# Mutating a helical minibinder against an SprT-like protein

The target was a bacterial SprT-like family protein, or possibly one domain of it.

Target sequence: MNNSGKQRDQGWLEDQLYSLWEEHFVDVPRPNPVLITFGRRSKRQLGCIKWADKKTQKIGRLTRHLVPGSYDDKRISIIIVTGYFKDTAIPDEVVLGTIAHEMCHYAHGFNSPLQQLYDHPHKGGVIRKEMQKRELGTLYKTANRWLKENWQNYLKSVR

Starting design: GLSPAEQREFDRQRLVQQIIGTLAAISDALDRAENRGVNTPAWRRDLAALIERVESLERQLKGV

The predicted pose of the binder on its target:
């Protein structure tokens, strides 16, 4: 049974975020910590970015001395992807495309200390255009095609 | 790529973000024990792994 590793873990998820950041988002300022985690097994919302809860914000403040001067903002952003993405039957590209989508929201100032660039987070194809500009256009297309063709059948197969 | 100095700062930021996230997970696990009485073998194993992870990340941070 066969796929390398049957579940993705927290370390893998974090590695994907930081690889995307280093390779495709290095120009985006990072004035605050950006966390990532698996959430509940949401069937329709595959990813989101939000402000971390108050407990996590407090932990951030209590640990600021570990990196003095590295962050200008007290808030913490968190990217959450659906718990279904732990399953390696879903291609890496789908997970990476979802993470990159949320990184575009961060860059556009949504749930982020950066300047908000648009009135609406999805209107006008802003995510597609941003991903294309960052050389992630193929990732965007590949992830969306797989989801269109396979997501409902995947959900049926795991009940 | 990044210059060596930029790479070191990127690595430091990454490790601190991982530490914050892992500490938040520990806090959530402790809340479940306090509020709901969770104290299963699986819970104890998971908490121990989170604690070990913070220690590993801290060691890595010192190396950057």
């Amino acid at each position: 049974m066969n796929n390398s590793g049957k579940q993705r873990d927290q370390g893998w998820l974090e590695d994907q975020l930081y690889s995307l950041w280093e390779e495709h988002f290095v120009d985006v300022p990072r004035p605050n910590p950006v966390l990532i985690t698996f959430g509940r097994r949401s069937k329709r919302q595959l990813g989101c970015i939000k402000w971390a809860d108050k407990k996590t914000q407090k932990i951030g403040r209590l640990t600021r001395h570990l990196v003095p001067g590295s962050y200008d903002d007290k808030r913490i952003s968190i990217i959450i992807v659906t718990g279904y993405f732990k399953d390696t039957a879903i291609p890496d590209e789908v997970v990476l495309g979802t993470i990159a989508h949320e990184m575009c929201h961060y860059a556009h100032g949504f749930n982020s200390p950066l300047q908000q660039l648009y009135d609406h987070p999805h209107k006008g194809g802003v995510i597609r255009k941003e991903m294309q500009k960052r050389e992630l256009g193929t990732l965007y297309k590949t992830a969306n095609r797989w989801l269109k063709e396979n997501w409902q059948n995947y959900l049926k197969s795991v009940r | 790529g990044l210059s060596p100095a930029e790479q070191r700062e990127f690595d430091r930021q990454r490790l601190v973000q991982q530490i914050i996230g892992t500490l938040a997970a520990i806090s959530d696990a402790l809340d479940r024990a306090e509020n709901r009485g969770v104290n299963t073998p699986a819970w104890r194993r998971d908490l121990a792994a989170l604690i070990e992870r913070v220690e590993s990340l801290e060691r890595q941070l010192k190396g950057v």

The 64-residue binder made most of its contacts through its first helix. Early in that helix, its Phe10 lay against the target's Tyr18, Trp21, Glu22 and Arg30. Midway, its Val16, Gln17 and Ile20 met a largely nonpolar surface, and farther along, its Asp28 and Asp31 paired with the target's Lys55. The second helix added contacts through Arg53 and Leu61.

All structures and mutation effects here came from computational prediction, not measurement. Each design was built from the best one so far, called the working design, and compared with it.

## G21L and L23E

The binder's Gly21 grazed the target's Leu35, and its Leu23 rested on the target's Ile59. The predicted verdict was a badly impaired binder, with no reliable placement on the target. Leucine may have crowded a tight spot, or glutamate may have spoiled a nonpolar contact.

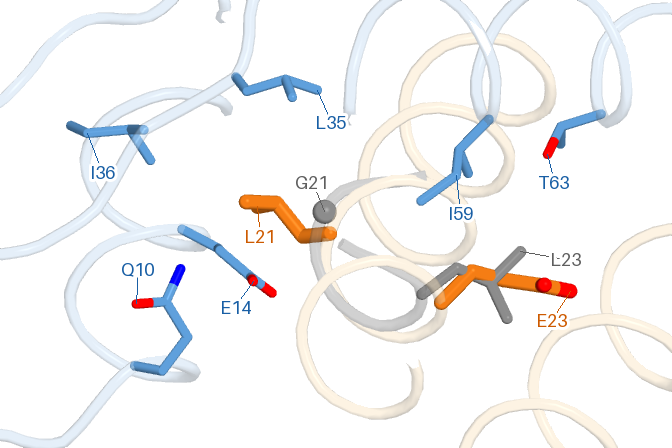
G21L and L23E near the target's Leu35 and Ile59, with old side chains gray, new ones orange and target residues blue. Only one of the repeated predictions is pictured each time, with dashes for its possible hydrogen bonds; the text follows the consensus of the predictions, so the two can differ.

## R14E

The binder's Arg14 lay against the target's Tyr18. Against the working design, this variant lost on predicted affinity. The glutamate kept that contact and formed a salt bridge with the target's Arg30, but the binder's Gln17 and Gln18 lost hydrogen bonds to the target's Tyr18 and Glu14, respectively. The new charge pair apparently did not repay the disturbance around it.

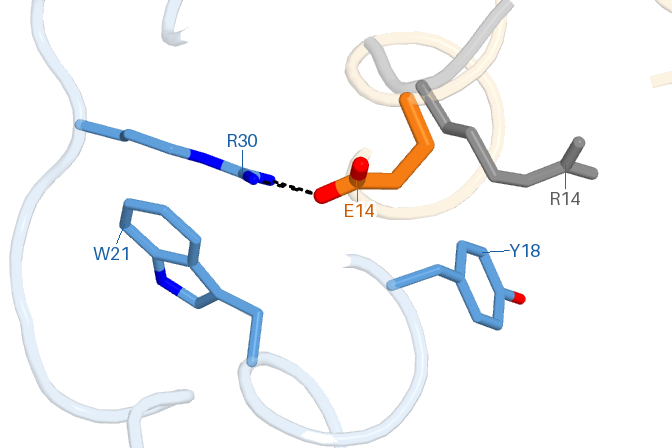
R14E with the target's Tyr18, Trp21 and Arg30.

## F10R, R12K and V16W

The binder's Phe10 covered the target's Tyr18 and Trp21 patch, its Arg12 hydrogen-bonded to the target's Leu66 backbone, and its Val16 touched the target's Val67 and Tyr71. The prediction was sharply reduced binding, and no dependable complex emerged. Losing the aromatic ring or forcing in tryptophan were plausible causes, though neither was tested alone.

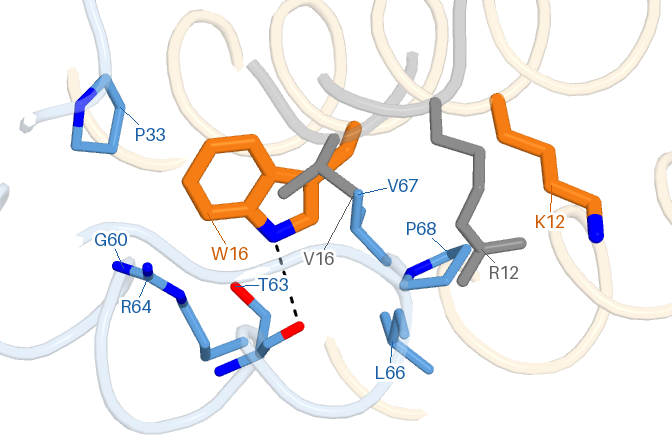
V16W and R12K near the target's Thr63, Leu66 and Val67.

## L23I

The binder's Leu23 contacted the target's Ile59. Predicted binding was essentially unaffected. Isoleucine made the same contact, suggesting that either branched hydrocarbon served here.

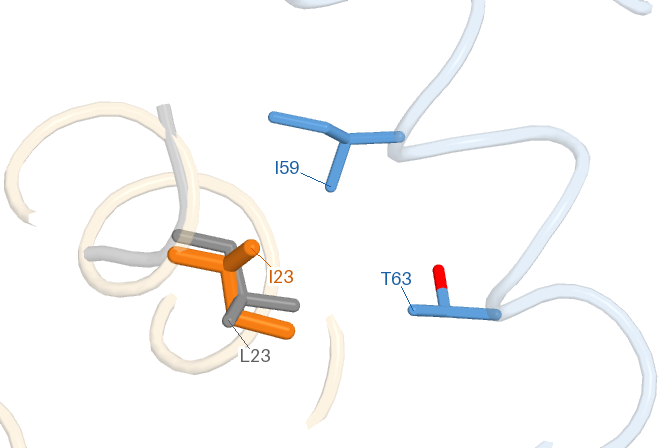
L23I with the target's Ile59 and Thr63.

## Q7R and W43E

The binder's Gln7 hydrogen-bonded to the target's Glu22, while its Trp43, in the second helix, had no lasting target contact. The pair was predicted to bind better and was carried forward. The binder's Arg7 formed a salt bridge with that glutamate, its Leu61 gained contact with the target's Val67, and its Glu43 stayed off the interface. Charge pairing was the likeliest explanation, but an indirect contribution from W43E could not be excluded.

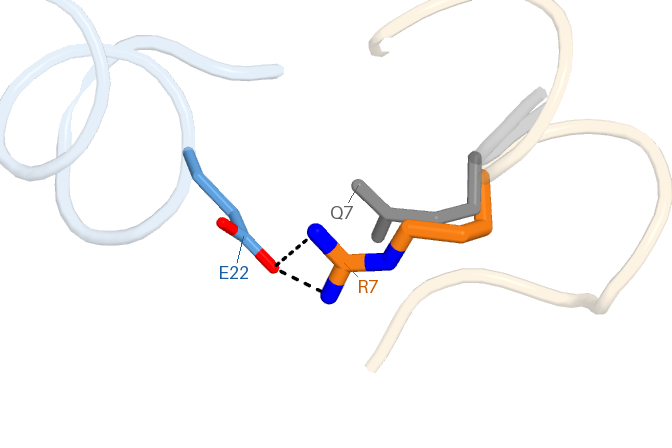
Q7R with the target's Glu22.

## R7K and D31E

The binder's Arg7 and Asp31 formed salt bridges with the target's Glu22 and Lys55, respectively. The predicted verdict was a roughly equivalent binder, so the working design stood. Both bridges survived, suggesting that charge mattered more than exact side-chain shape.

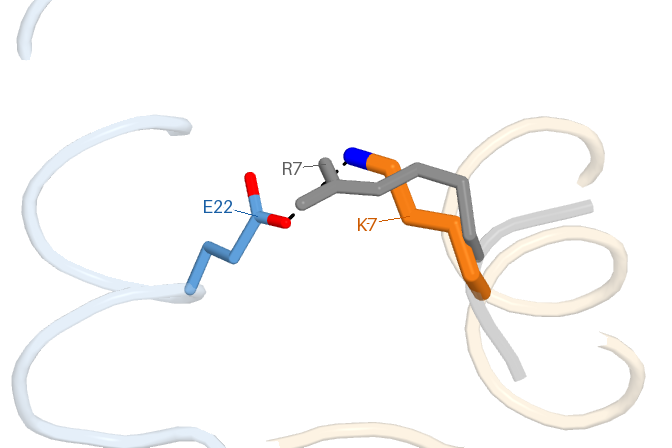
R7K with the target's Glu22.

## I20D

The binder's Ile20 nestled against the target's Pro33, Leu35 and Gly60. This variant fell far behind on predicted affinity and had no credible docked position. Burying a carboxylate among nonpolar groups strips away its water without offering a partner, which probably explained the loss.

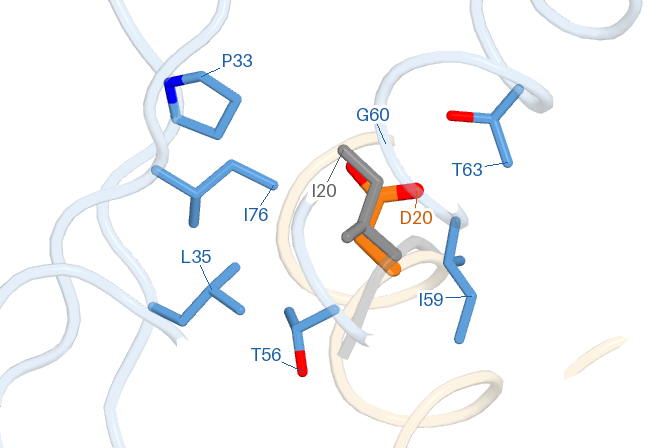
I20D overlaid on the working design's pose, with the target's Pro33, Leu35 and Gly60.

## L2Y, V16L and R53K

The binder's Leu2 touched the target's Val26, its Val16 met the target's Val67 and Tyr71, and its Arg53 paired with the target's Glu14. The mutations were predicted to enhance binding, and all three entered the working design.

The binder's Tyr2 added contact with the target's Glu22 and a hydrogen bond to its Arg30. The binder's Leu16 reached farther than valine, adding the target's Thr63 and Leu66, while its Lys53 only brushed the target's Glu14. Broader packing may have outweighed the lost salt bridge, though no single mutation could be credited.

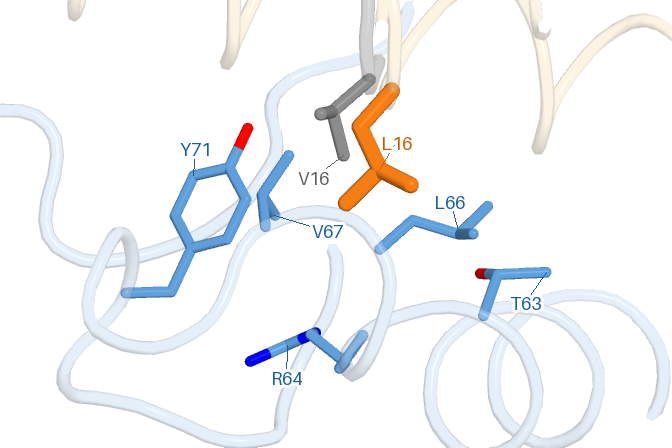
V16L with the target's Thr63, Leu66, Val67 and Tyr71.

## Q17F and L61I

The binder's Gln17 lay against the target's Pro33, Val34 and Leu35, hydrogen-bonding to the Val34 backbone and to Tyr71. The binder's Leu61 touched the target's Leu66 and Val67. Predicted binding was much poorer.

The phenylalanine lay along the target's Arg30, Asn32, Pro33 and Val34 but could make neither hydrogen bond. The binder's Ile61 lost steady contact, and its Gln13 left the target's Tyr71. New contacts elsewhere suggested a shifted binder, perhaps because a polar anchor was gone.

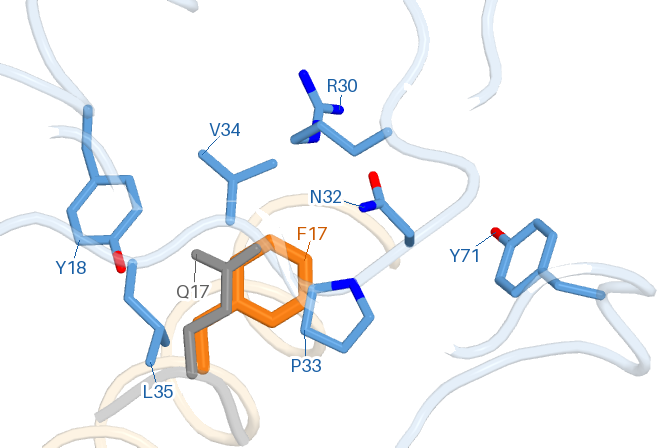
Q17F with the target's Arg30, Pro33, Val34 and Tyr71.

## Q13V, R14I and L16T

The binder's Gln13 hydrogen-bonded with the target's Arg30, Ser70 and Tyr71. Its Arg14 lay on the target's Tyr18, and its Leu16 sat in the patch around the target's Val67. The prediction was far worse, with no trustworthy pose. These mutations removed hydrogen-bonding groups and shortened a packing side chain. All three newcomers were also beta-branched, which tends to destabilize helices, so several causes were possible.

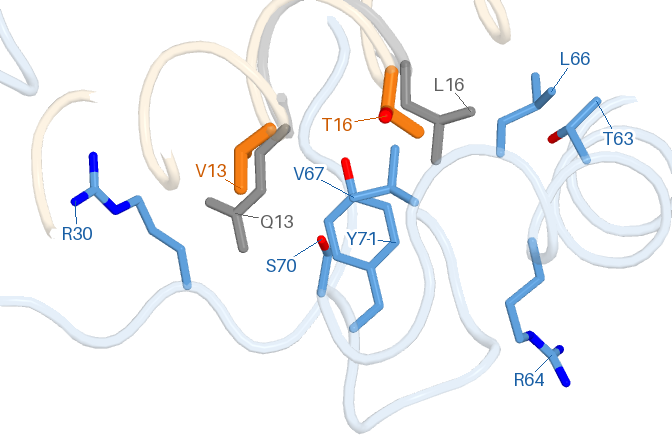
L16T and Q13V with the target's Arg30, Val67, Ser70 and Tyr71.

## E9Q and A24S

The binder's Glu9 hydrogen-bonded to the target's Ser70, and its Ala24 skimmed the target's Thr56 and Ile59. The predicted verdict was a greatly impaired binder. Yet the glutamine bonded to the backbone of the target's Gly69 and Ser70, and the serine to its Thr56. Some packing was lost, including the binder's Ile20 against the target's Ile59, but the contacts did not explain so large a drop.

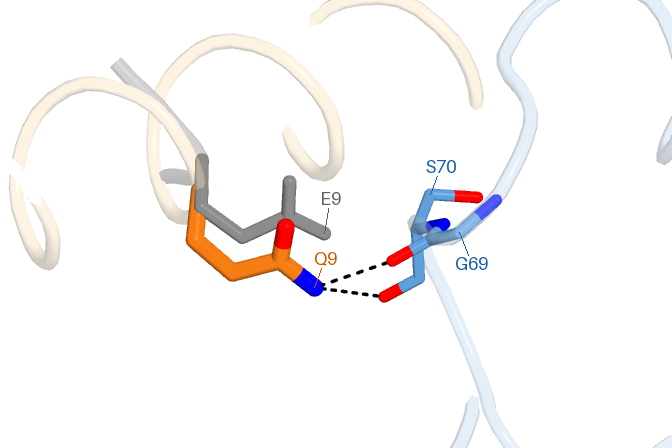
E9Q with the target's Gly69 and Ser70.

## Q17E

The binder's Gln17 still hydrogen-bonded to the target's Tyr71 and Val34 backbone, close to its Pro33 and Leu35. This variant won on predicted affinity and became the working design.

Glutamate kept both bonds, added one to the target's Tyr18 and formed a salt bridge with its Arg30. Elsewhere, the binder's Lys53 paired with the target's Glu14, while its Tyr2 lost its bond to the target's Arg30. The carboxylate probably suited this site because it had several polar partners without needing more room.

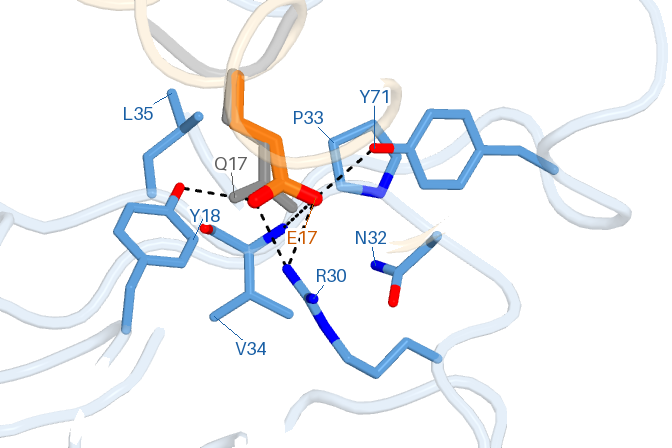
Q17E with the target's Tyr18, Arg30, Val34 and Tyr71.

## A24Y

The binder's Ala24 lightly touched the target's Lys55, Thr56 and Ile59. The prediction was greatly reduced binding, with no convincing complex. There was probably too little room for a ring, although size alone would not explain the earlier design containing serine.

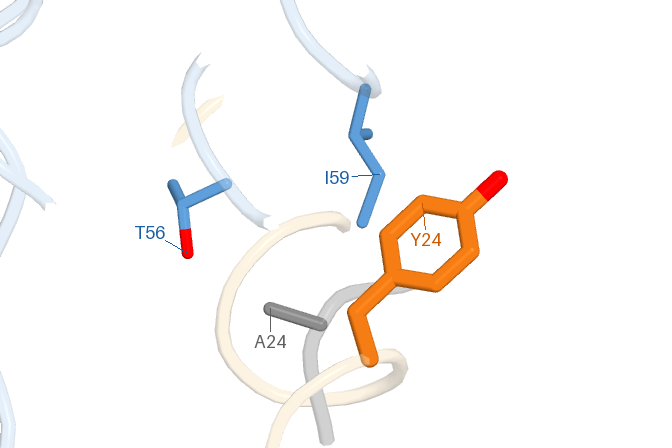
A24Y overlaid on the working design's pose, with the target's Thr56 and Ile59.

## I20Q

The binder's Ile20 now contacted the target's Pro33, Leu35, Ile59, Gly60 and Ile76. Predicted binding was far poorer, and the binder could not be placed reliably. Since neutral glutamine fared like aspartate, the pocket seemed to reject polarity as well as charge.

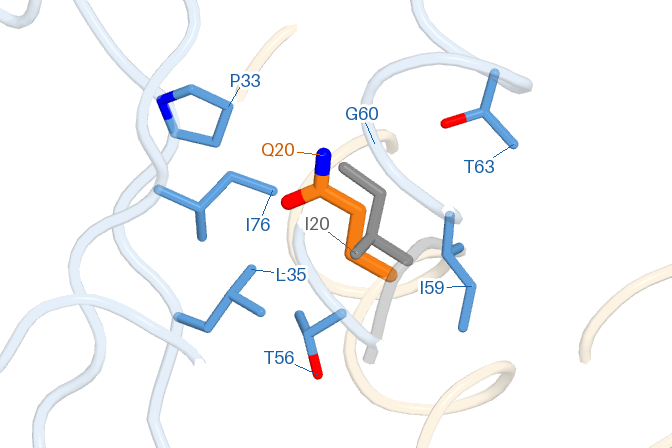
I20Q overlaid on the working design's pose, with the target's Pro33, Leu35, Ile59 and Ile76.

## R7A and R14W

The binder's Arg7 paired with the target's Glu22, and its Arg14 rested on the target's Tyr18. The prediction was much worse, without a dependable binding arrangement. Alanine could not form the salt bridge, and tryptophan may have fitted poorly, but their effects could not be separated.

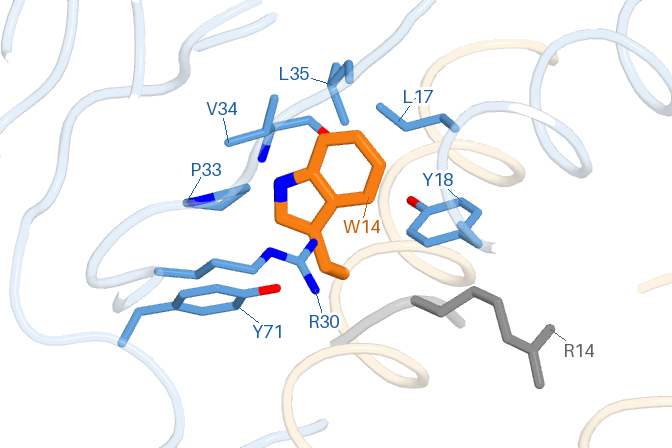
R14W overlaid on the working design's pose, with the target's Tyr18, Arg30 and Pro33.

## R14L and L61M

The binder's Arg14 contacted the target's Tyr18, and its Leu61 met the target's Leu66 and Val67. The predicted verdict was a severely impaired binder with an uncertain position. Every design replacing Arg14 had fared worse, hinting that its long, positive side chain mattered. However, only R14E was tested alone, and both designs replacing Leu61 also suffered.

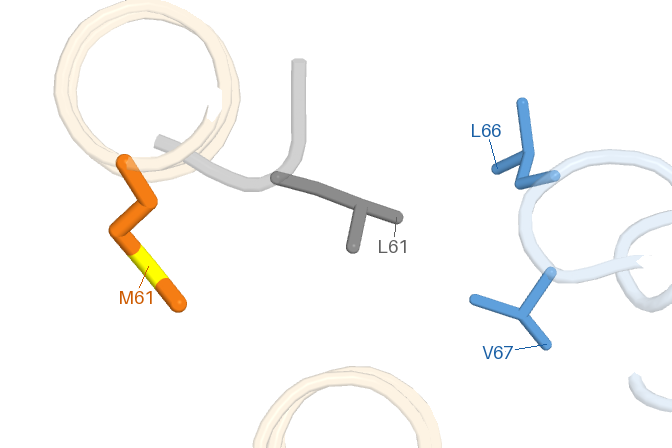
L61M with the target's Leu66 and Val67.

## The final design

The best design carried L2Y, Q7R, V16L, Q17E, W43E and R53K. It was predicted to bind far better than the starting design, with a confidently modelled interface.

Final sequence: GYSPAERREFDRQRLLEQIIGTLAAISDALDRAENRGVNTPAERRDLAALIEKVESLERQLKGV

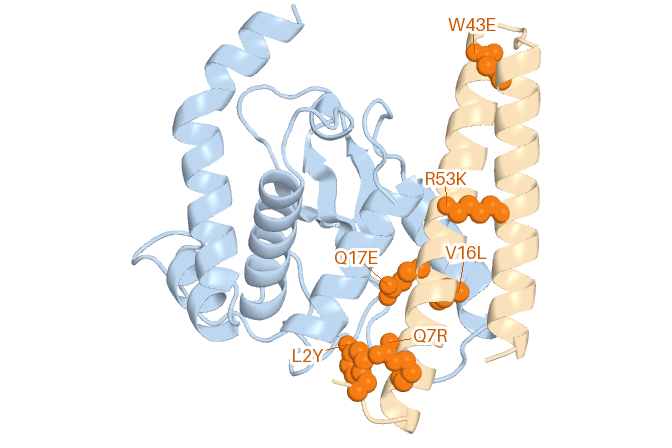
The final complex, with the target pale blue, the binder pale orange and the mutated side chains as orange spheres.

## What this target wants from a binder

The clearest predicted preferences lay in the middle of the binder's first helix. Position 20 favored isoleucine over polar residues in the pocket lined by the target's Pro33, Leu35, Ile59 and Ile76. Position 17 favored glutamate, reaching the target's Tyr18, Arg30, Tyr71 and Val34 backbone. Arginine at 14 did best beside the target's Tyr18, and leucine or isoleucine at 23 suited its Ile59.

With support mainly from combined mutations, the predictions favored a positive residue at binder position 7 facing the target's Glu22 and acidic residues facing its Lys55. They also favored keeping the binder's Tyr2, Glu9, Phe10 and Gln13, with leucines at 16 and 61 against the target's Leu66 and Val67.

The predictions argued against polarity at binder position 20, a bulky ring at 24 and, less certainly, large residues at 21 or rings at 16 and 17. An added hydrogen bond or salt bridge did not guarantee a predicted gain, so each had to be judged alongside the contacts lost around it.